# Nanobody replacements against a Ni,Fe-hydrogenase maturation factor

Target, a Ni,Fe-hydrogenase maturation factor from Bacillota: MTTGSGRVTVIGAGNDLLKDEGIGVHVVKTMEGLKLPEDVVLVIGGVSGIDMLEHFESSDRVIIVDAVDAGDTPGAVYRFGPEQVGVLVDEHKTSLHQVDLFDTIKMARFLGHCPETVIIGVQPHDISWGTEPTTVLVSRIPEIIQVVMGEIGVLESSDQC

Starting nanobody: QVQLVESGGGLVQAGGSLRLSCAASRRISYFANMAWFRQAPGKEREFVAKINLRDGSTTYGDSVKGRFTISRDKGKNTVYLQMDSLKPEDTAVYYCAAGFSVLGSDGAGRYKYWGQGTQVTVSS

A model of the two together, with the target as the first chain:
């Protein structure tokens, strides 16, 4: 590394034993077969917030791909920033995964780690036991990857932290 | 809480131009997309134009392509719809919408926030 440069970490989050809850993991695994810029790191984040925290510490930008239930048609894709994490989540949320993500972002900010953070959310169809996403979500993986690739190429400044 | 307020509507002769503004209570970069829809009396709400607020790319409904231009005041809270070569069939209430969906149809269901609308009337 000849100069300091931005490190972009793409985290595939979620439980890949619960069909569409694993969509982030499957997207990132698919991206492992792609040619990516040298400053991009792919990470399988699972469901543990503590494991994700180290990437907030070490990255200039974090892109999280995850299942997010926002009450839309299965396969809908969202872009959220840090400001939306606590506001757009329905206060009746029961998913421990979404709570853990919100807590991790808050913890990182508390510790002074404020990488540019974006969440690419995918509306799940079925989160019952299974190792593969539903056909609906599988068919969207190429388009989800294009959304993620677009975020890799865009530099944004955070107004907070 | 997010608010969207449209302005710039009015009466205009066919062939004329009008510029609509949509002021958001937040910087528009808070949203993933902003759009214009319109609704004529007795008709369903129709997609007019969308702008992706990350990359600036735009999408238009077939009935307005080449005549309407959606744009933004980058880094600010306002999106615009420039309407040229207006026709009587463009008469409608125009609504500004904003949301977080980045893939899918251009249907109204993809937008979480809506303005109250501004009337555009095109006379022959």
């Amino acid at each position: 590394m000849t100069t300091g440069s931005g490190r972009v970490t793409v985290i595939g989050a979620g439980n890949d034993l619960l069909k569409d809850e694993g969509i982030g993991v499957h997207v990132v695994k698919t991206m492992e077969g792609l040619k990516l810029p040298e400053d991009v790191v792919l990470v399988i984040g699972g469901v543990s917030g503590i494991d994700m925290l180290e990437h907030f510490e070490s990255s200039d930008r974090v892109i999280i791909v995850d299942a997010v239930d926002a009450g839309d048609t299965p396969g809908a894709v969202y872009r959220f920033g840090p400001e939306q994490v606590g506001v757009l989540v329905d206060e009746h949320k029961t998913s421990l995964h979404q709570v853990d993500l919100f807590d991790t972002i808050k913890m990182a900010r508390f510790l002074g780690h404020c990488p540019e953070t974006v969440i690419i959310g995918v509306q799940p169809h079925d989160i019952s036991w299974g190792t593969e996403p539903t056909t609906v979500l599988v068919s969207r993986i190429p388009e989800i990857i294009q959304v993620v690739m677009g975020e890799i190429g865009v530099l944004e400044s955070s107004d907070q932290c | 809480q997010v608010q969207l307020v449209e302005s710039g509507g009015g009466l205009v002769q066919a062939g004329g131009s009008l510029r609509l503004s949509c002021a958001a209570s937040r910087r528009i970069s808070y949203f993933a997309n902003m759009a214009w829809f319109r609704q004529a009396p007795g008709k369903e709400r129709e997609f007019v134009a969308k702008i992706n607020l990350r990359d600036g790319s735009t999408t238009y409904g077939d009935s307005v392509k080449g005549r309407f231009t959606i744009s933004r005041d980058k880094g600010k809270n306002t999106v615009y719809l420039q309407m040229d070569s207006l026709k009587p069939e463009d008469t409608a209430v125009y609504y500004c919408a904003a949301g977080f969906s980045v893939l899918g149809s251009d249907g109204a269901g993809r937008y979480k926030y809506w303005g109250q609308g501004t009337q555009v009337t095109v006379s022959s």

The site centred on target strand residues A76 to F80, with loop residue D72 and helical surfaces around Q84 and V147. The binder's CDR3 paired with the strand through backbone hydrogen bonds, while CDR1 met target E83 and Q84 and CDR2 reached target E151. Numbering is sequential along each chain and follows no antibody scheme.

All structures and binding changes were computed, and none was measured at the bench. Each round made replacements in the reference, the best design up to that point.

1. The predicted verdict on S101K, in CDR3, was improved binding. Serine had only brushed target V77 and Y78, whereas lysine lay against Y78 and formed a salt bridge with target D72. Its long chain and positive tip probably suited this pairing of a ring and an acid. The variant became the reference.

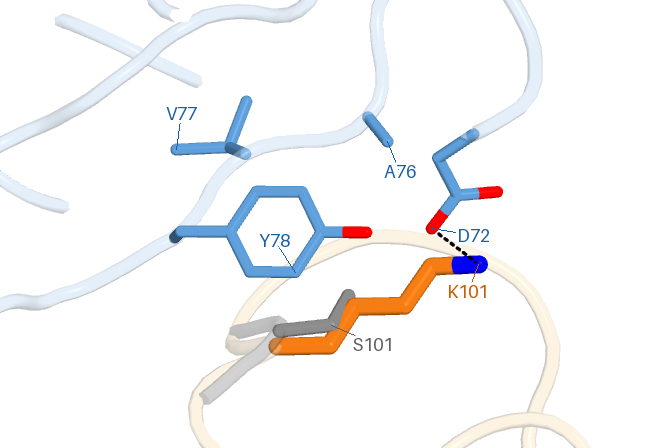
S101K beside target D72, V77 and Y78, with the old side chain gray, the new one orange and target residues blue. These views use one predicted model apiece and draw its polar contacts as dashes; the text counts only contacts that most of the models share.

2. Y30F in CDR1 with D55E in CDR2 gave a binder modelled as on par with the reference, and neither was kept. Phenylalanine retained tyrosine's contacts with target E83 and Q84 and added V87, suggesting that the hydroxyl was dispensable. Binder D55 had only grazed target V154, and glutamate found no lasting partner.

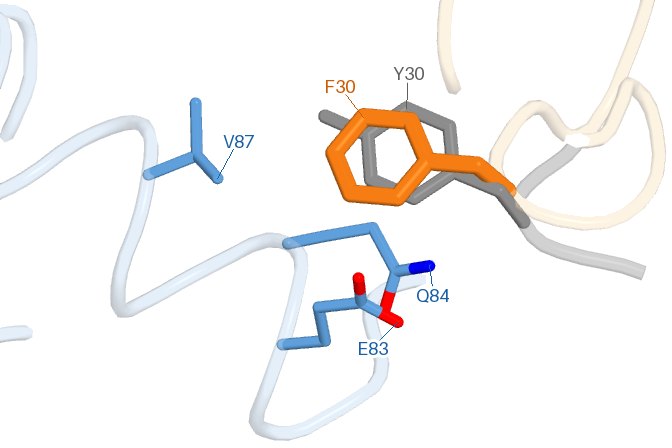
Y30F beside target E83, Q84 and V87.

3. The F100Y variant, altered in CDR3, was predicted to engage the target less strongly than the reference and was dropped. Both rings rested against target Y78, F80 and Q84, with the same backbone hydrogen bond to R79, so the local contacts did not explain the decline. Elsewhere, binder R54 lost contact with target R79.

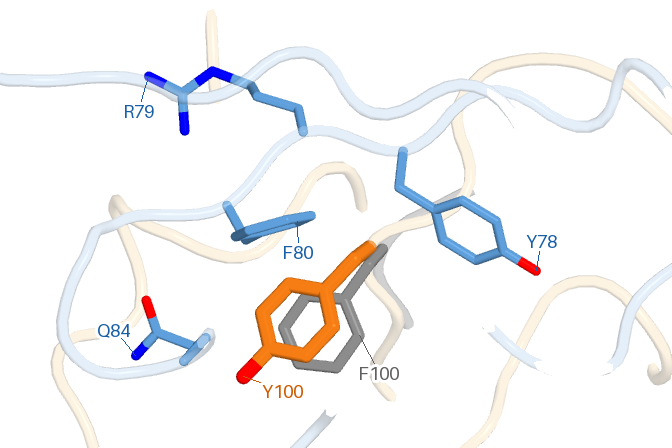
F100Y among target Y78, R79, F80 and Q84.

4. For Y30E, the computed verdict was essentially unchanged binding, and the reference stood. Glutamate gave up tyrosine's packing and backbone hydrogen bond, keeping just a faint contact with target Q84. Binder F100 gained target L88, while binder R54 lost target V154. A ring at position 30 seemed unnecessary.

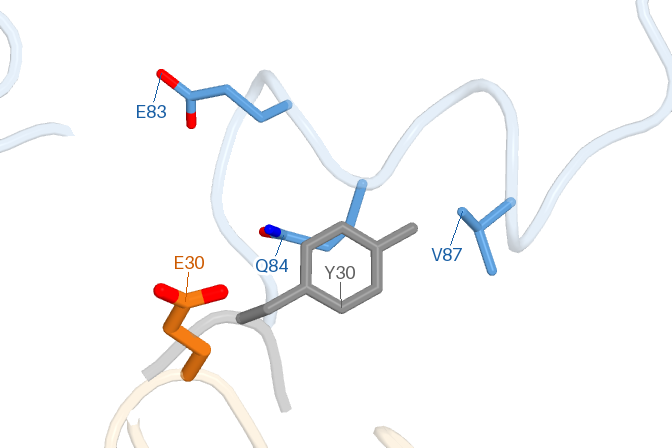
Y30E near target E83, Q84 and V87.

5. L103F, in CDR3, was expected to make a far poorer binder than the reference and was set aside. Leucine had fitted against target V77, E143 and V147, with a backbone hydrogen bond to V77. Phenylalanine reached target R140 but lost both that bond and V147, suggesting that the larger side chain sat differently in this design.

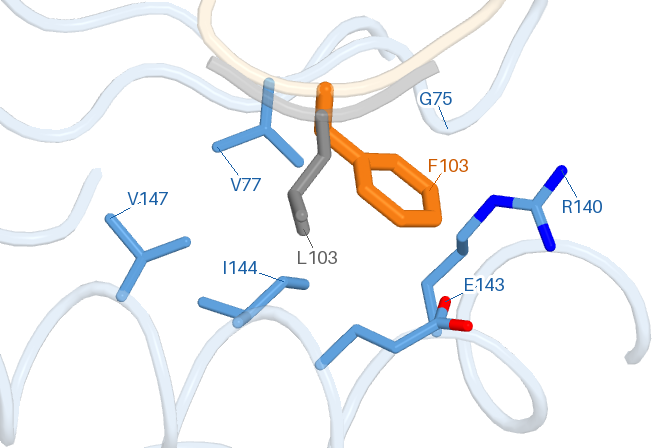
L103F with target V77, R140, E143 and V147.

6. In the prediction, the L103D variant engaged the target about as strongly as the reference, which stayed in place. Aspartate lost target V147 and lay near the like-charged E143, but it hydrogen-bonded to the V77 backbone and formed a salt bridge with R140. These polar contacts may have offset the lost hydrophobic packing.

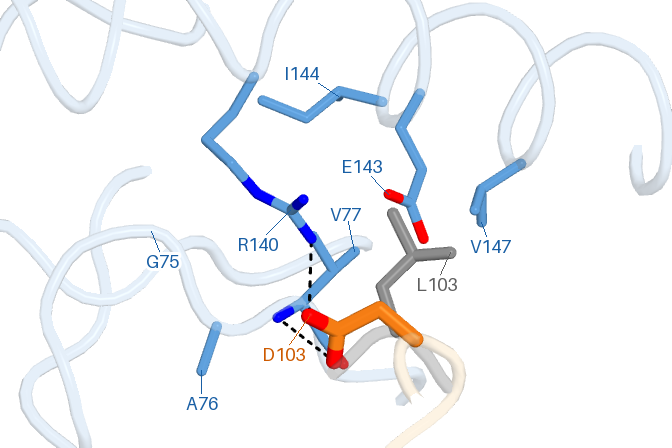
L103D with target A76, V77, R140, E143 and V147.

7. The predicted verdict on Y30T, R54D and K101S together was greatly reduced binding, and all were discarded. The variant could not be placed reliably on the target, so its contacts were unknown. In the reference, binder R54 in CDR2 had formed salt bridges with target E116, E151 and E156, and binder K101 with target D72. Removing both positive charges plausibly hurt, though no single replacement could be blamed.

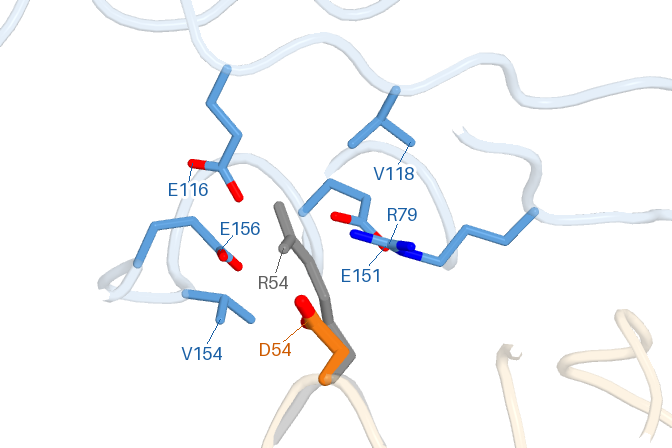
R54D laid onto the earlier design's pose, near target R79, E116, E151 and E156.

8. Y30E, F100Y and the CDR3 replacement R110D made a binder predicted to be better than the reference, and all three were carried forward. Binder E30 touched only target Q84, binder Y100 exchanged target Y78 for L88, and position 110 had no stable contact before or after. Alone, Y30E had been neutral and F100Y unfavorable, which pointed to R110D or the combination. The contacts offered no clear cause.

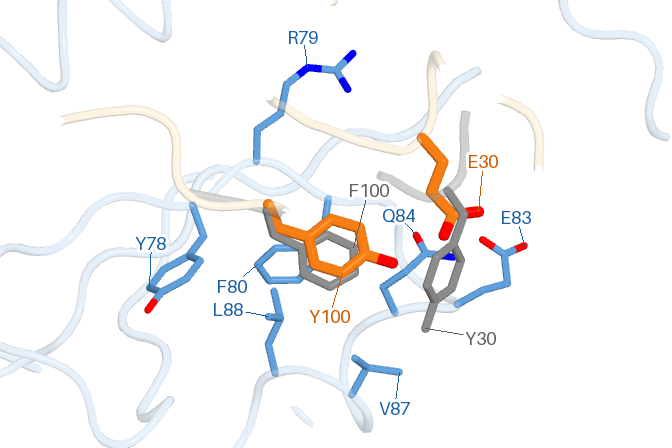
F100Y and Y30E with target Y78, F80, E83, Q84 and L88.

9. The E30R variant was computed to engage the target less strongly than the reference and was not retained. Glutamate had leaned on target Q84, while arginine merely skimmed R79, E83 and Q84. Binder R54 also switched a salt bridge from target E151 to E156, so the cost may have been partly indirect.

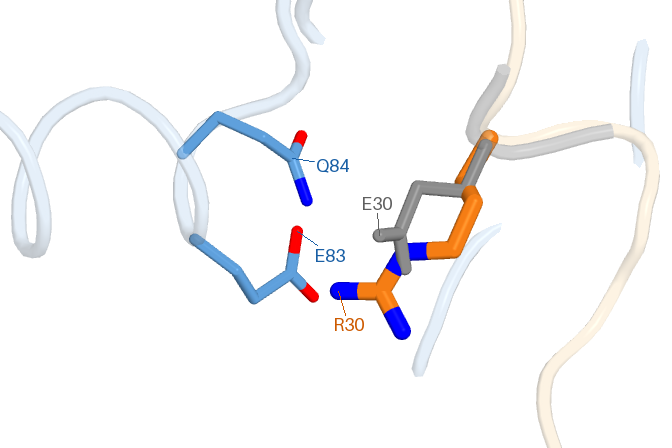
E30R beside target E83 and Q84.

10. For L103F with D106T, both in CDR3, the modelled verdict was improved binding, and the pair entered the reference. This time phenylalanine kept leucine's packing against target V77, E143 and V147. Position 106 made no persistent contact as either residue, and binder Y100 gained a hydrogen bond to target Q84. The contrast with round 5 suggested that D106T or the round 8 replacements helped the loop accommodate the ring.

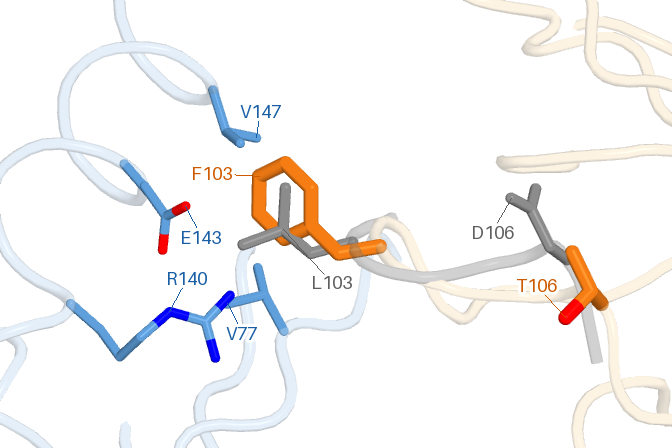
L103F and D106T with target V77, R140, E143 and V147.

11. K101E gave what was predicted to be a much poorer binder than the reference, so lysine stayed. Glutamate still lay against target Y78, but the salt bridge to target D72 became a meeting of two negative charges. Binder K112 also lost its salt bridge to target E91. Together with round 1, this argued for a positive charge at position 101.

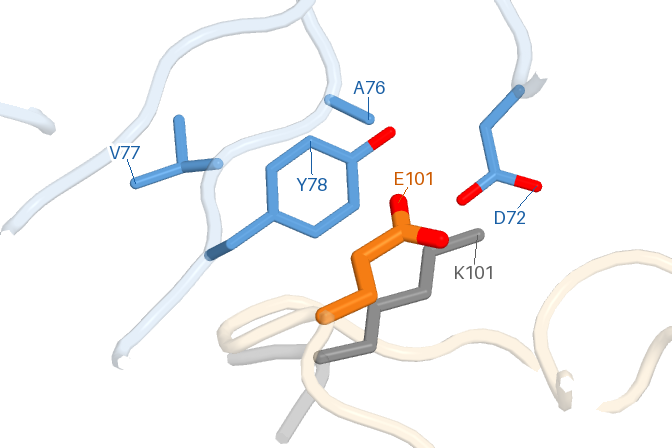
K101E beside target D72, A76 and Y78.

12. The S29W variant, altered in CDR1, was expected to engage the target about as strongly as the reference and was not adopted. Like serine, tryptophan made only glancing contact with target R79 and E156. The extra bulk apparently found no surface to settle against.

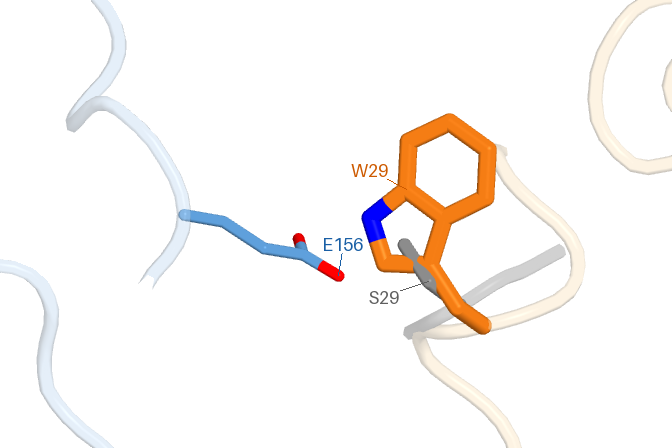
S29W near target E156.

13. The computed verdict on R54Y, Y100F and V102I was sharply reduced binding, and none was kept. Binder Y54 contacted target V147, G150 and E151 but lacked arginine's salt bridges to E151 and E156. Binder F100 lost the hydrogen bond to target Q84, while binder I102 kept valine's strand contacts and added target V147. The lost salt bridges were a plausible cause, but the round did not separate the replacements.

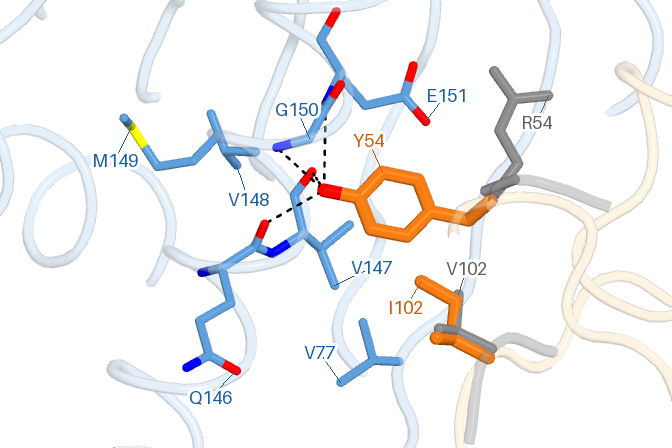
R54Y and V102I with target V77, V147, G150 and E151.

14. K112N, in CDR3, yielded a binder modelled as better than the reference, which it replaced. Lysine's salt bridge with target E91 gave way to asparagine packing against target V87. Binder Y100 meanwhile traded its hydrogen bond to target Q84 for contact with L88. A closer fit to this hydrophobic helical patch may have outweighed the lost polar contacts.

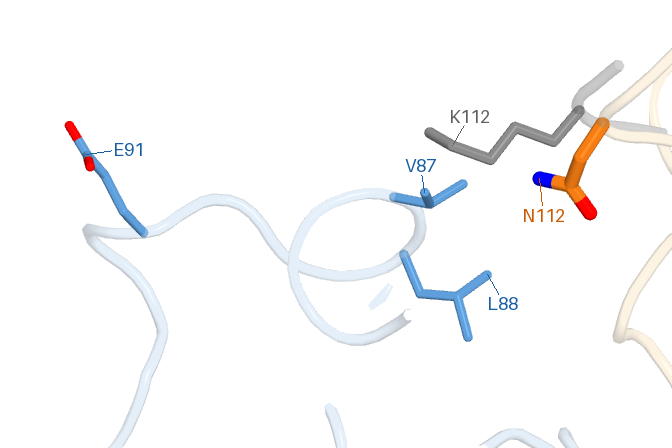
K112N beside target V87, L88 and E91.

15. The variant with K101Y and F103A was predicted to engage the target far less strongly than the reference and was dropped. No dependable bound arrangement emerged. The pair removed both the charge facing target D72 and the ring covering target V77, E143 and V147, and either loss could have contributed.

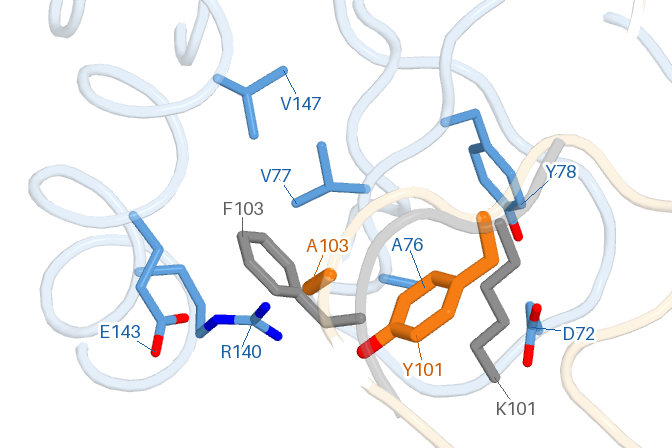
K101Y and F103A with target D72, V77, Y78, E143 and V147.

16. For Y100K, the predicted verdict was much weaker binding, so tyrosine remained. Lysine preserved the backbone hydrogen bond with target R79 but lost the packing against F80, Q84 and L88. Binder V102 and N112 also lost their packing with target R79 and V87, respectively. A flexible, charged chain appeared to be a poor substitute for a ring on this largely nonpolar surface.

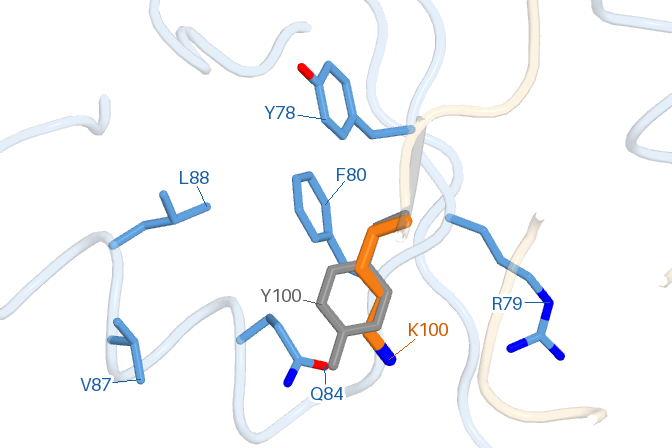
Y100K among target R79, F80, Q84 and L88.

The best design was the reference from round 14, predicted to bind far better than the start. It carried Y30E, F100Y, S101K, L103F, D106T, R110D and K112N.

Final nanobody: QVQLVESGGGLVQAGGSLRLSCAASRRISEFANMAWFRQAPGKEREFVAKINLRDGSTTYGDSVKGRFTISRDKGKNTVYLQMDSLKPEDTAVYYCAAGYKVFGSTGAGDYNYWGQGTQVTVSS

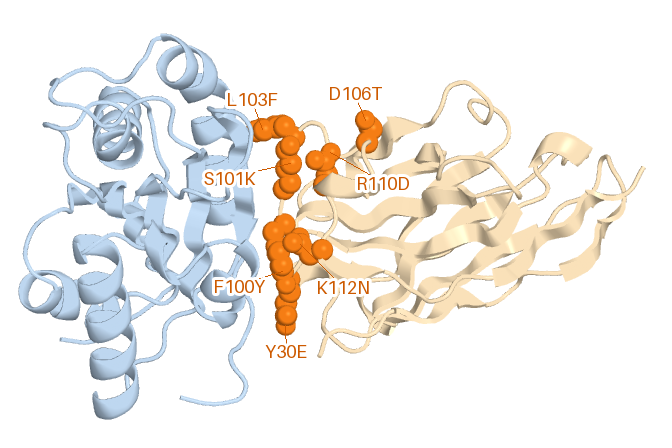
The final complex, with the target pale blue, the binder pale orange and side chains that differ from the start as orange spheres.

Overall, the predictions favored a binder whose CDR3 positions 100 to 103 ran along the target strand, pairing backbones at target V77 and R79. Position 100 suited an aromatic ring against target F80 and Q84, position 101 a lysine reaching target D72, and valine at 102 covered the strand. Position 103 suited a hydrophobic side chain that reached target V147, although phenylalanine depended on the surrounding sequence and aspartate was tolerated when paired with target R140. Around this core, the predictions favored asparagine at 112 beside target V87 and, less certainly, arginine at 54 facing target E151.

The replacements to avoid, by these predictions, were an acid at binder position 101, lysine at 100 and arginine at 30, along with combinations that removed the positive charge at 54 or 101. Aromatic bulk at binder positions 29 and 30 brought no evident advantage.